# Shaping a minibinder against TsaE

A loop tyrosine, joined by phenylalanines and several arginines, marks a site on the bacterial tRNA threonylcarbamoyladenosine biosynthesis protein TsaE. A helical minibinder of 66 residues was modelled against this site. Every structure and binding outcome described here came from computation, not experiment.

Target sequence: MGRQSASGDRKAVKRFIADEKETRALGAEFGVQLKVGDVVFLYGDLGAGKTTFVRGLLDGLGWEGAVRSPTFTLIQTYDTEPPILHTDLYRVRSWEGLGLEDYMDDHVMLLEWPDRAAGLVPEEEAWQVRIDFAETGRNVEIVRPLRSKSA

Starting binder: QSYAEQAEIVRMLKKDVNRLLGKRKEFQPKVEKLLRLFDEFERNPGSEKAYVVYYQIMRIIEEINN

Co-folded model of the target and the binder:
């Protein structure tokens, strides 16, 4: 299936990923497309590789420091270009108490467990990255937003 | 963080960790340890022991999330 769809440009890019190194490489490839104001919804079960994908994304933006899952700390920011906010909504009922709005106009926002992000942005206005277990690796699907925000 | 808030998170994790038991053998040692820690957490409500066990649970979850 090419890039044709009913809406014209909303196509899934699908990849099989054999290991952690490939997950990081895909993250780096993906991250170079991002601009300030973009929101990325990261879907996947525990252990699927969401934080590894983000580590690769940050590698591609030149980040050399530690990258830790924000499940416990809720929010991590990285002073890359573009700046990145990485958040994990697993343990909270609502995003509204976290101050995410303060970052939306000058960061790219990466959200793990986005089912808890109701009301932040319409789902179709965010990138959707889905990481699913496969028999010997992972299947990754990336869907671009219908409309990206102007920076 | 209160014991009640920790208990809510533990309940959510028990549900999601059980889903992993049926899917991936590679996580089995960590899942088995988590199941014991969940039980220990629930046996010690509101205590220093529960706090220590909660932290141990979170560290294993971080390892799984990596």
């Amino acid at each position: 299936m090419g890039r044709q769809s009913a809406s014209g440009d909303r196509k899934a890019v699908k990849r099989f990923i054999a290991d952690e190194k490939e997950t990081r490489a895909l993250g780096a490839e993906f991250g170079v497309q991002l601009k300030v104001g973009d929101v990325v919804f990261l879907y996947g079960d525990l252990g699927a590789g969401k934080t590894t994908f983000v580590r690769g994304l940050l590698d591609g933006l030149g980040w050399e420091g530690a990258v830790r899952s924000p499940t416990f700390t809720l929010i991590q920011t990285y002073d890359t270009e573009p700046p990145i906010l990485h958040t994990d909504l697993y343990r909270v009922r609502s995003w509204e108490g976290l101050g995410l709005e303060d970052y939306m106009d000058d960061h790219v926002m990466l959200l793990e467990w986005p089912d808890r992000a109701a009301g932040l942005v319409p789902e179709e206005e965010a990138w959707q990255v889905r990481i699913d277990f496969a028999e010997t690796g992972r299947n990754v699907e990336i869907v671009r937003p219908l409309r990206s925000k102007s920076a | 963080q209160s014991y009640a808030e920790q208990a809510e998170i533990v309940r959510m994790l028990k549900k999601d960790v059980n889903r992993l038991l049926g899917k991936r053998k590679e996580f089995q040692p960590k899942v088995e340890k988590l199941l014991r820690l969940f039980d220990e957490f629930e046996r010690n409500p509101g205590s220093e022991k529960a706090y220590v066990v909660y932290y141990q649970i979170m560290r294993i979850i971080e390892e799984i999330n990596n």

Initially, the binder's first helix and the following loop lay along target Tyr90, Leu46 and Phe133, while its third helix reached target Thr71 and Phe72. Each candidate was made by mutating the template, meaning the best design so far.

## Candidate 1: N65S

Binder Asn65, in helix 3, formed a hydrogen bond with target Thr71. The N65S variant was predicted to bind about as well as the template and was not kept. The shorter serine lost that bond and only grazed the target, apparently at little cost.

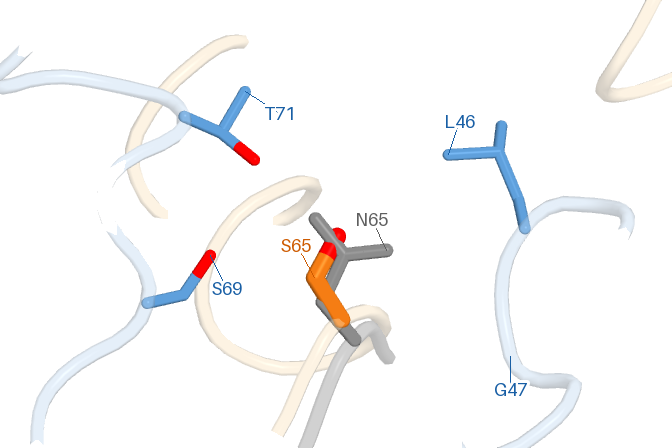
N65S, with the old side chain in gray, the new one in orange, and target Leu46, Gly47, Ser69 and Thr71 in blue. In every panel, a dashed line is a polar contact in that particular model; the discussion ignores those that don't recur across predictions.

## Candidate 2: R24D

Binder Arg24, in the loop, rested on target Phe133 and hydrogen-bonded to the Ala134 backbone, close to the like charge of Arg138. The modelled complex suggested that R24D left binding essentially unchanged, so the template stood. Aspartate formed a salt bridge with Arg138, perhaps only compensating for the lost arginine contacts.

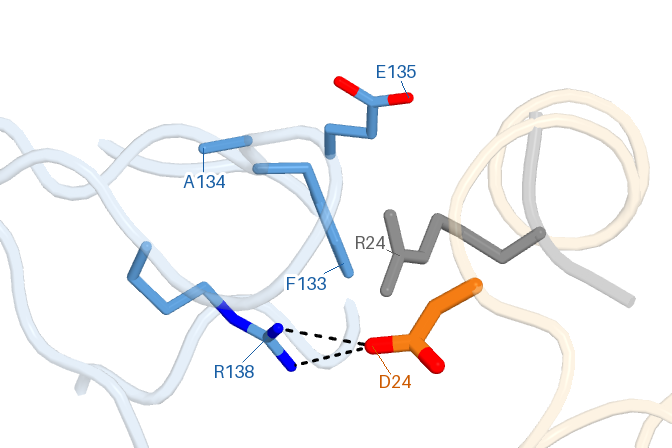
R24D beside target Phe133, Ala134, Glu135 and Arg138.

## Candidate 3: L13A and R59Y

Binder Leu13, in helix 1, met target Tyr90 through packing and a backbone hydrogen bond; Arg59, in helix 3, had no lasting contact. In the prediction, the double mutant seemed to bind more strongly, and it became the template.

Ala13 still touched Tyr90, and Tyr59 lay against target Phe72. Binder Met58, Ile61 and Glu62 gained contacts with target Arg91, Tyr90 and Thr71, respectively, although binder Met12 left Tyr90. Helix 3 may have seated more closely, but neither mutation could be credited alone.

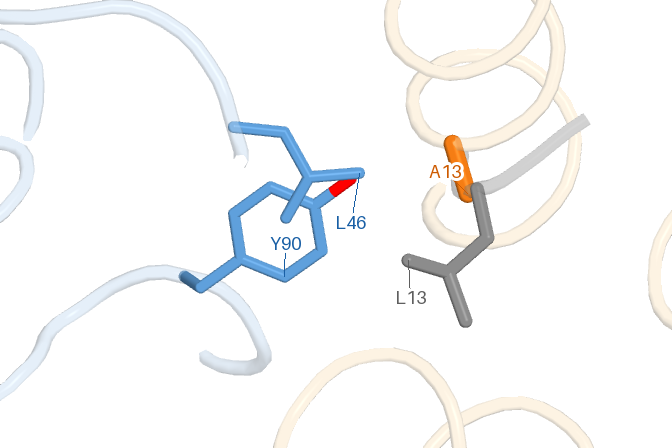
L13A beside target Leu46 and Tyr90.

## Candidate 4: E62K

Binder Glu62 lay against target Thr71 and Phe72 and hydrogen-bonded to the Phe72 backbone. Given E62K, the binder was expected to bind much as before, and glutamate stayed. Lysine lost the bond but kept the packing, suggesting that either side chain's aliphatic stem could serve.

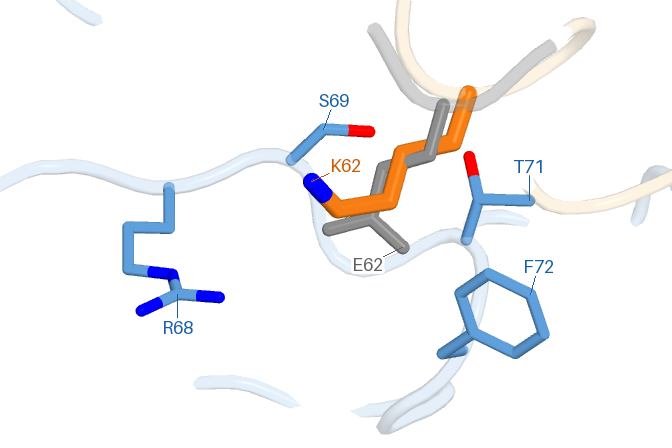
E62K beside target Arg68, Ser69, Thr71 and Phe72.

## Candidate 5: N66L

The binder's terminal Asn66 hydrogen-bonded to the backbone of target Ser69. The predicted effect of N66L was a looser hold, and it was discarded. Leucine only brushed the target, and binder Glu62 lost its bond to Phe72. New hydrogen bonds from binder Asn65 apparently did not make up for a terminal side chain unable to form any.

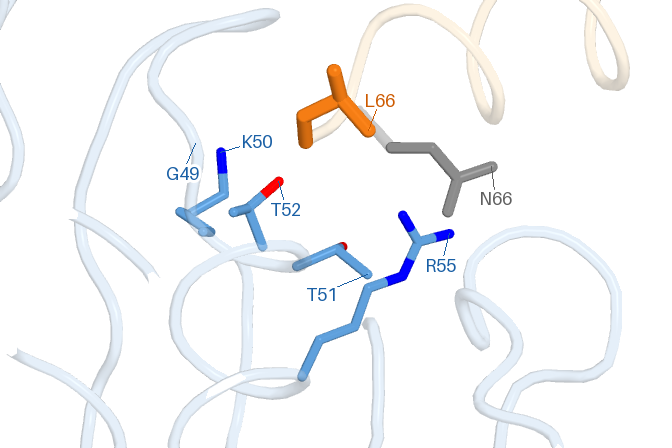
N66L near target Lys50, Thr51, Thr52 and Arg55, with the old binder superimposed on the new pose.

## Candidate 6: A13R and F27H

Binder Ala13 touched target Tyr90, while Phe27, in the binder's loop, covered target Gly47 and Phe133. With A13R and F27H, computed affinity was greatly lowered, and both were dropped. The binder could not be placed reliably, so contacts offered no explanation. Crowding by arginine and poorer packing by the more polar histidine were both possible.

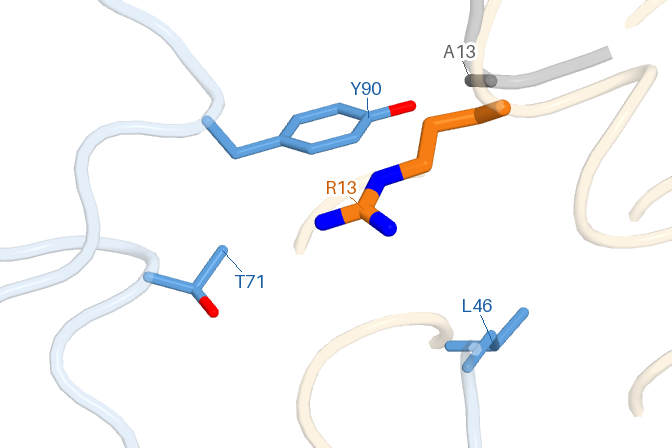
A13R with target Leu46, Thr71 and Tyr90.

## Candidate 7: R24W and Y59F

Binder Arg24 contacted target Phe133 and Ala134, and binder Tyr59 contacted target Phe72. The variant carrying R24W and Y59F was predicted to bind far more weakly and was set aside. No dependable pose emerged. Tryptophan's bulk was a plausible cause, although loss of the tyrosine hydroxyl could not be excluded.

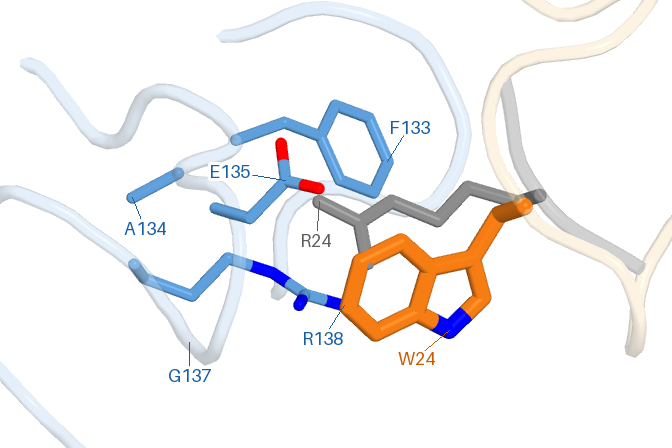
R24W with target Phe133, Ala134 and Arg138.

## Candidate 8: I64Q

Binder Ile64, in helix 3, sat against target Leu46. Modelling suggested that I64Q loosened binding severely, so isoleucine was retained. The variant's position on the target was uncertain, but this single mutation implied that a polar amide was a poor substitute for a branched hydrocarbon, whether against Leu46 or within the binder's own fold.

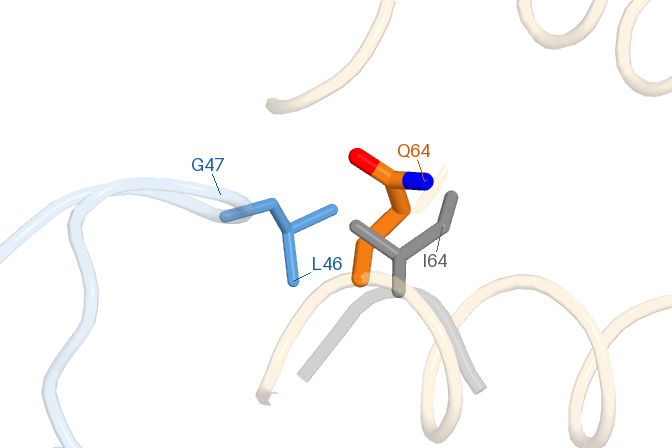
I64Q with target Leu46 and Gly47.

## Candidate 9: Y55W and N66Q

Binder Tyr55, in helix 3, leaned on target Phe72, and binder Asn66 bonded to the Ser69 backbone. With Y55W and N66Q, the modelled binder seemed to bind less strongly, and the template stood.

Trp55 met target Arg91 instead of Phe72, while Gln66 bonded to target Thr52 and Arg55. As with N66L, binder Glu62 lost its hydrogen bond. Either the altered terminus or reduced coverage of Phe72 might have been responsible.

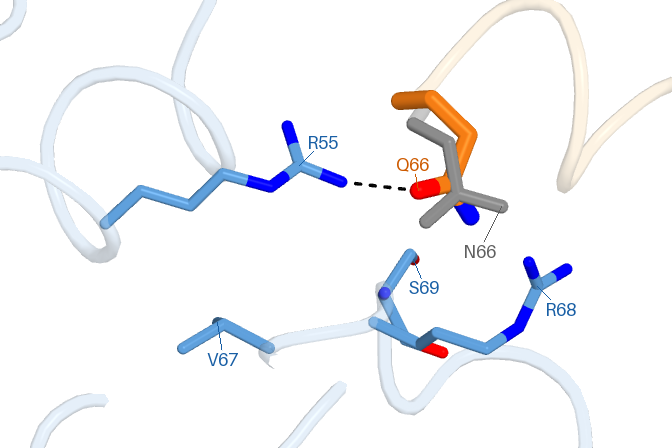
N66Q beside target Arg55, Val67, Arg68 and Ser69.

## Candidate 10: Y59M

Binder Tyr59 lay against target Phe72. Given Y59M, the binder was expected to bind about equally well, and tyrosine stayed. Methionine preserved the contact, suggesting that nonpolar surface mattered more here than an aromatic ring.

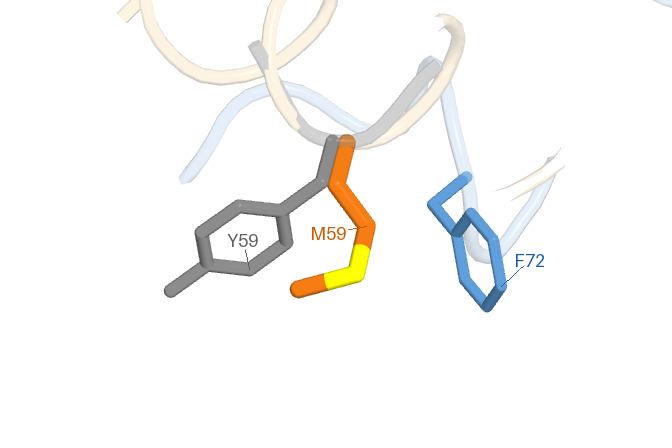
Y59M beside target Phe72.

## Candidate 11: N65S

In the current template, binder Asn65 hydrogen-bonded to target Thr71 and, through its backbone, to Thr51. The predicted effect of N65S was a tighter hold, and this candidate became the template.

Serine kept only the backbone bond, so the contacts did not explain the gain. The same mutation had been neutral before L13A and R59Y, indicating that its value depended on the surrounding sequence.

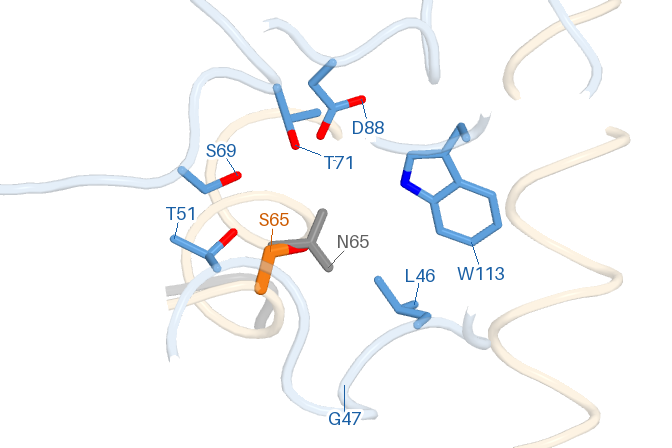
N65S among target Leu46, Thr51, Ser69, Thr71, Asp88 and Trp113.

## Candidate 12: E26H

Binder Glu26, in the loop, made only glancing contact with target Arg138. With E26H, computed affinity was neither appreciably raised nor lowered, and glutamate remained. Histidine found no stable partner. Contacts appeared elsewhere, including binder Lys23 on target Phe133, but brought no evident benefit.

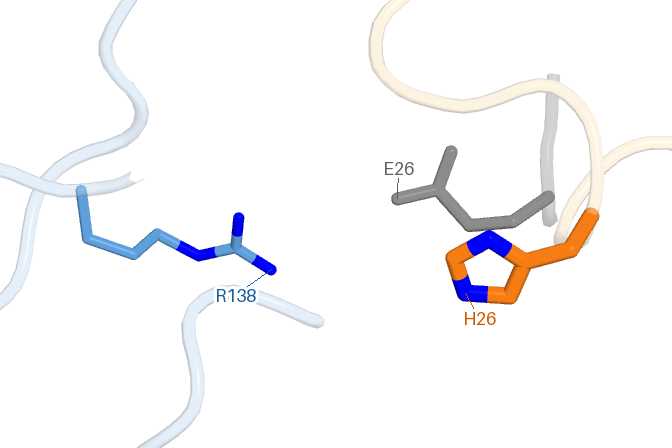
E26H with target Arg138.

## Candidate 13: A13G and L20G

In helix 1, binder Ala13 touched target Tyr90, and binder Leu20 bridged target Leu46 and Phe133. The double glycine variant was predicted to bind far more weakly and was rejected. Gly13 scarcely reached Tyr90 and Gly20 lost contact, though binder Leu21 now met Leu46. The pair probably removed useful hydrophobic surface and may also have destabilized the helix.

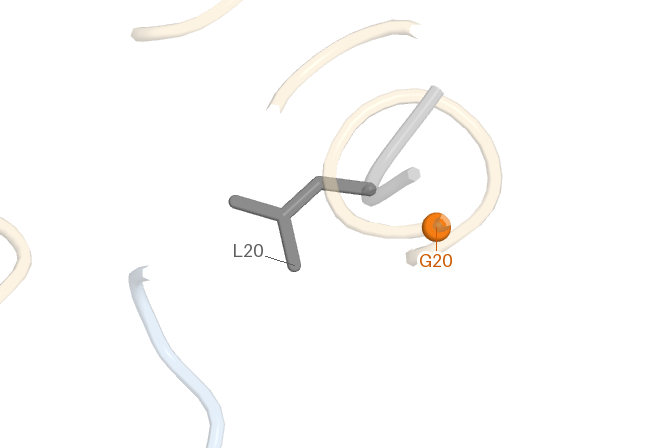
L20G, with the old binder superimposed on the new pose and no target residue within drawing range.

## Candidate 14: M12F and R24F

In this template, binder Met12, in helix 1, lay against target Tyr90 and Arg116, while binder Arg24 still met Phe133 and Ala134. The modelled complex suggested that M12F with R24F loosened binding, and neither was kept.

Phe12 contacted target Tyr90 and Trp113; Phe24 kept Phe133 but lost the Ala134 hydrogen bond. A rigid ring may have fitted poorly at either position.

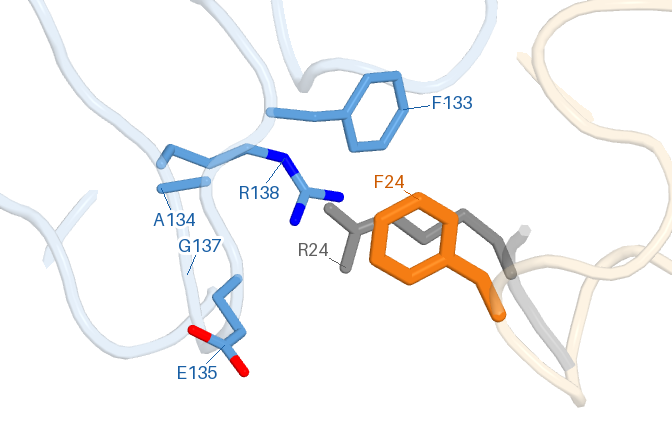
R24F beside target Phe133, Ala134 and Arg138.

## Candidate 15: G22V and R24S

Binder Gly22, in helix 1, had no persistent target contact, whereas Arg24 lay on target Phe133 near Arg138. With G22V and R24S, the modelled variant seemed to bind more strongly, and it became the template.

Val22 stayed off the interface. Binder Ser24 and Lys23 touched Phe133 as binder Phe27 left it, and binder Glu26 formed a salt bridge with Arg138. Removing arginine may have relieved charge repulsion, and replacing glycine may have stiffened the helix. Since R24D had been neutral, charge relief alone was an incomplete explanation.

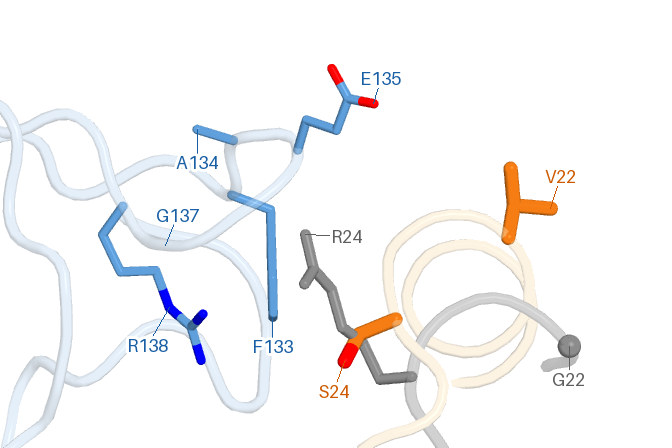
R24S and G22V with target Phe133, Ala134 and Arg138.

## Candidate 16: M12Q and K23L

Binder Met12 contacted target Tyr90 and Arg116, and binder Lys23, ending helix 1, touched target Phe133. Given M12Q and K23L, the binder was expected to bind better, and both were carried forward.

Gln12 only skimmed methionine's former partners, while Leu23 packed against target Asp45 and Phe133. Leucine's nonpolar surface plausibly suited the phenyl ring, but the mutations were not tested separately.

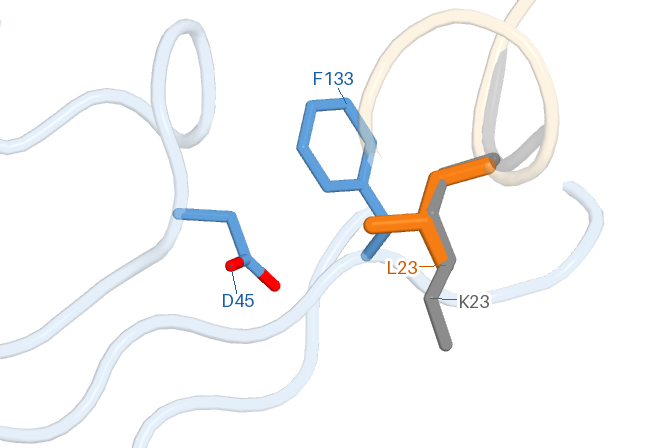
K23L beside target Asp45 and Phe133.

## The final design and what TsaE favored

Candidate 16 was the best overall and was predicted to bind far better than the starting design. It carried M12Q, L13A, G22V, K23L, R24S, R59Y and N65S.

Final binder: QSYAEQAEIVRQAKKDVNRLLVLSKEFQPKVEKLLRLFDEFERNPGSEKAYVVYYQIMYIIEEISN

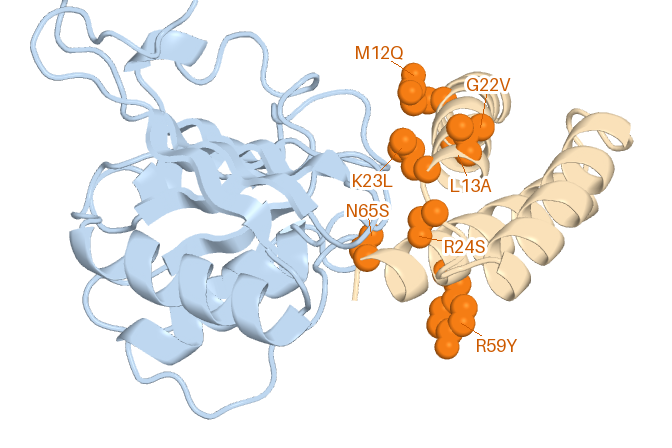
The final complex, with the target in pale blue, the binder in pale orange and side chains that differ from the start as orange spheres.

The predictions favored nonpolar coverage of target Leu46 and Phe133 by binder Leu20, Leu23 and Ile64, and of target Phe72 by binder Tyr55, Met58 and either tyrosine or methionine at 59. Target Tyr90 was met by the binder's small Ala13, hydrophobic Ile61 and hydrogen-bonding Asp16.

Polar residues completed the interface: binder Arg19 paired with target Asp45, and binder Glu26 with target Arg138. The preferred design had serine at 24 and 65 and asparagine at 66. Positions 16, 19, 58 and 61 were never varied, so their roles rested on modelled contacts alone.

The predictions disfavored polar glutamine at 64 and nonpolar leucine at 66. With less certainty, because the mutations came in pairs, they also argued against aromatic rings at 24, arginine at 13, and glycines on the binding face of helix 1.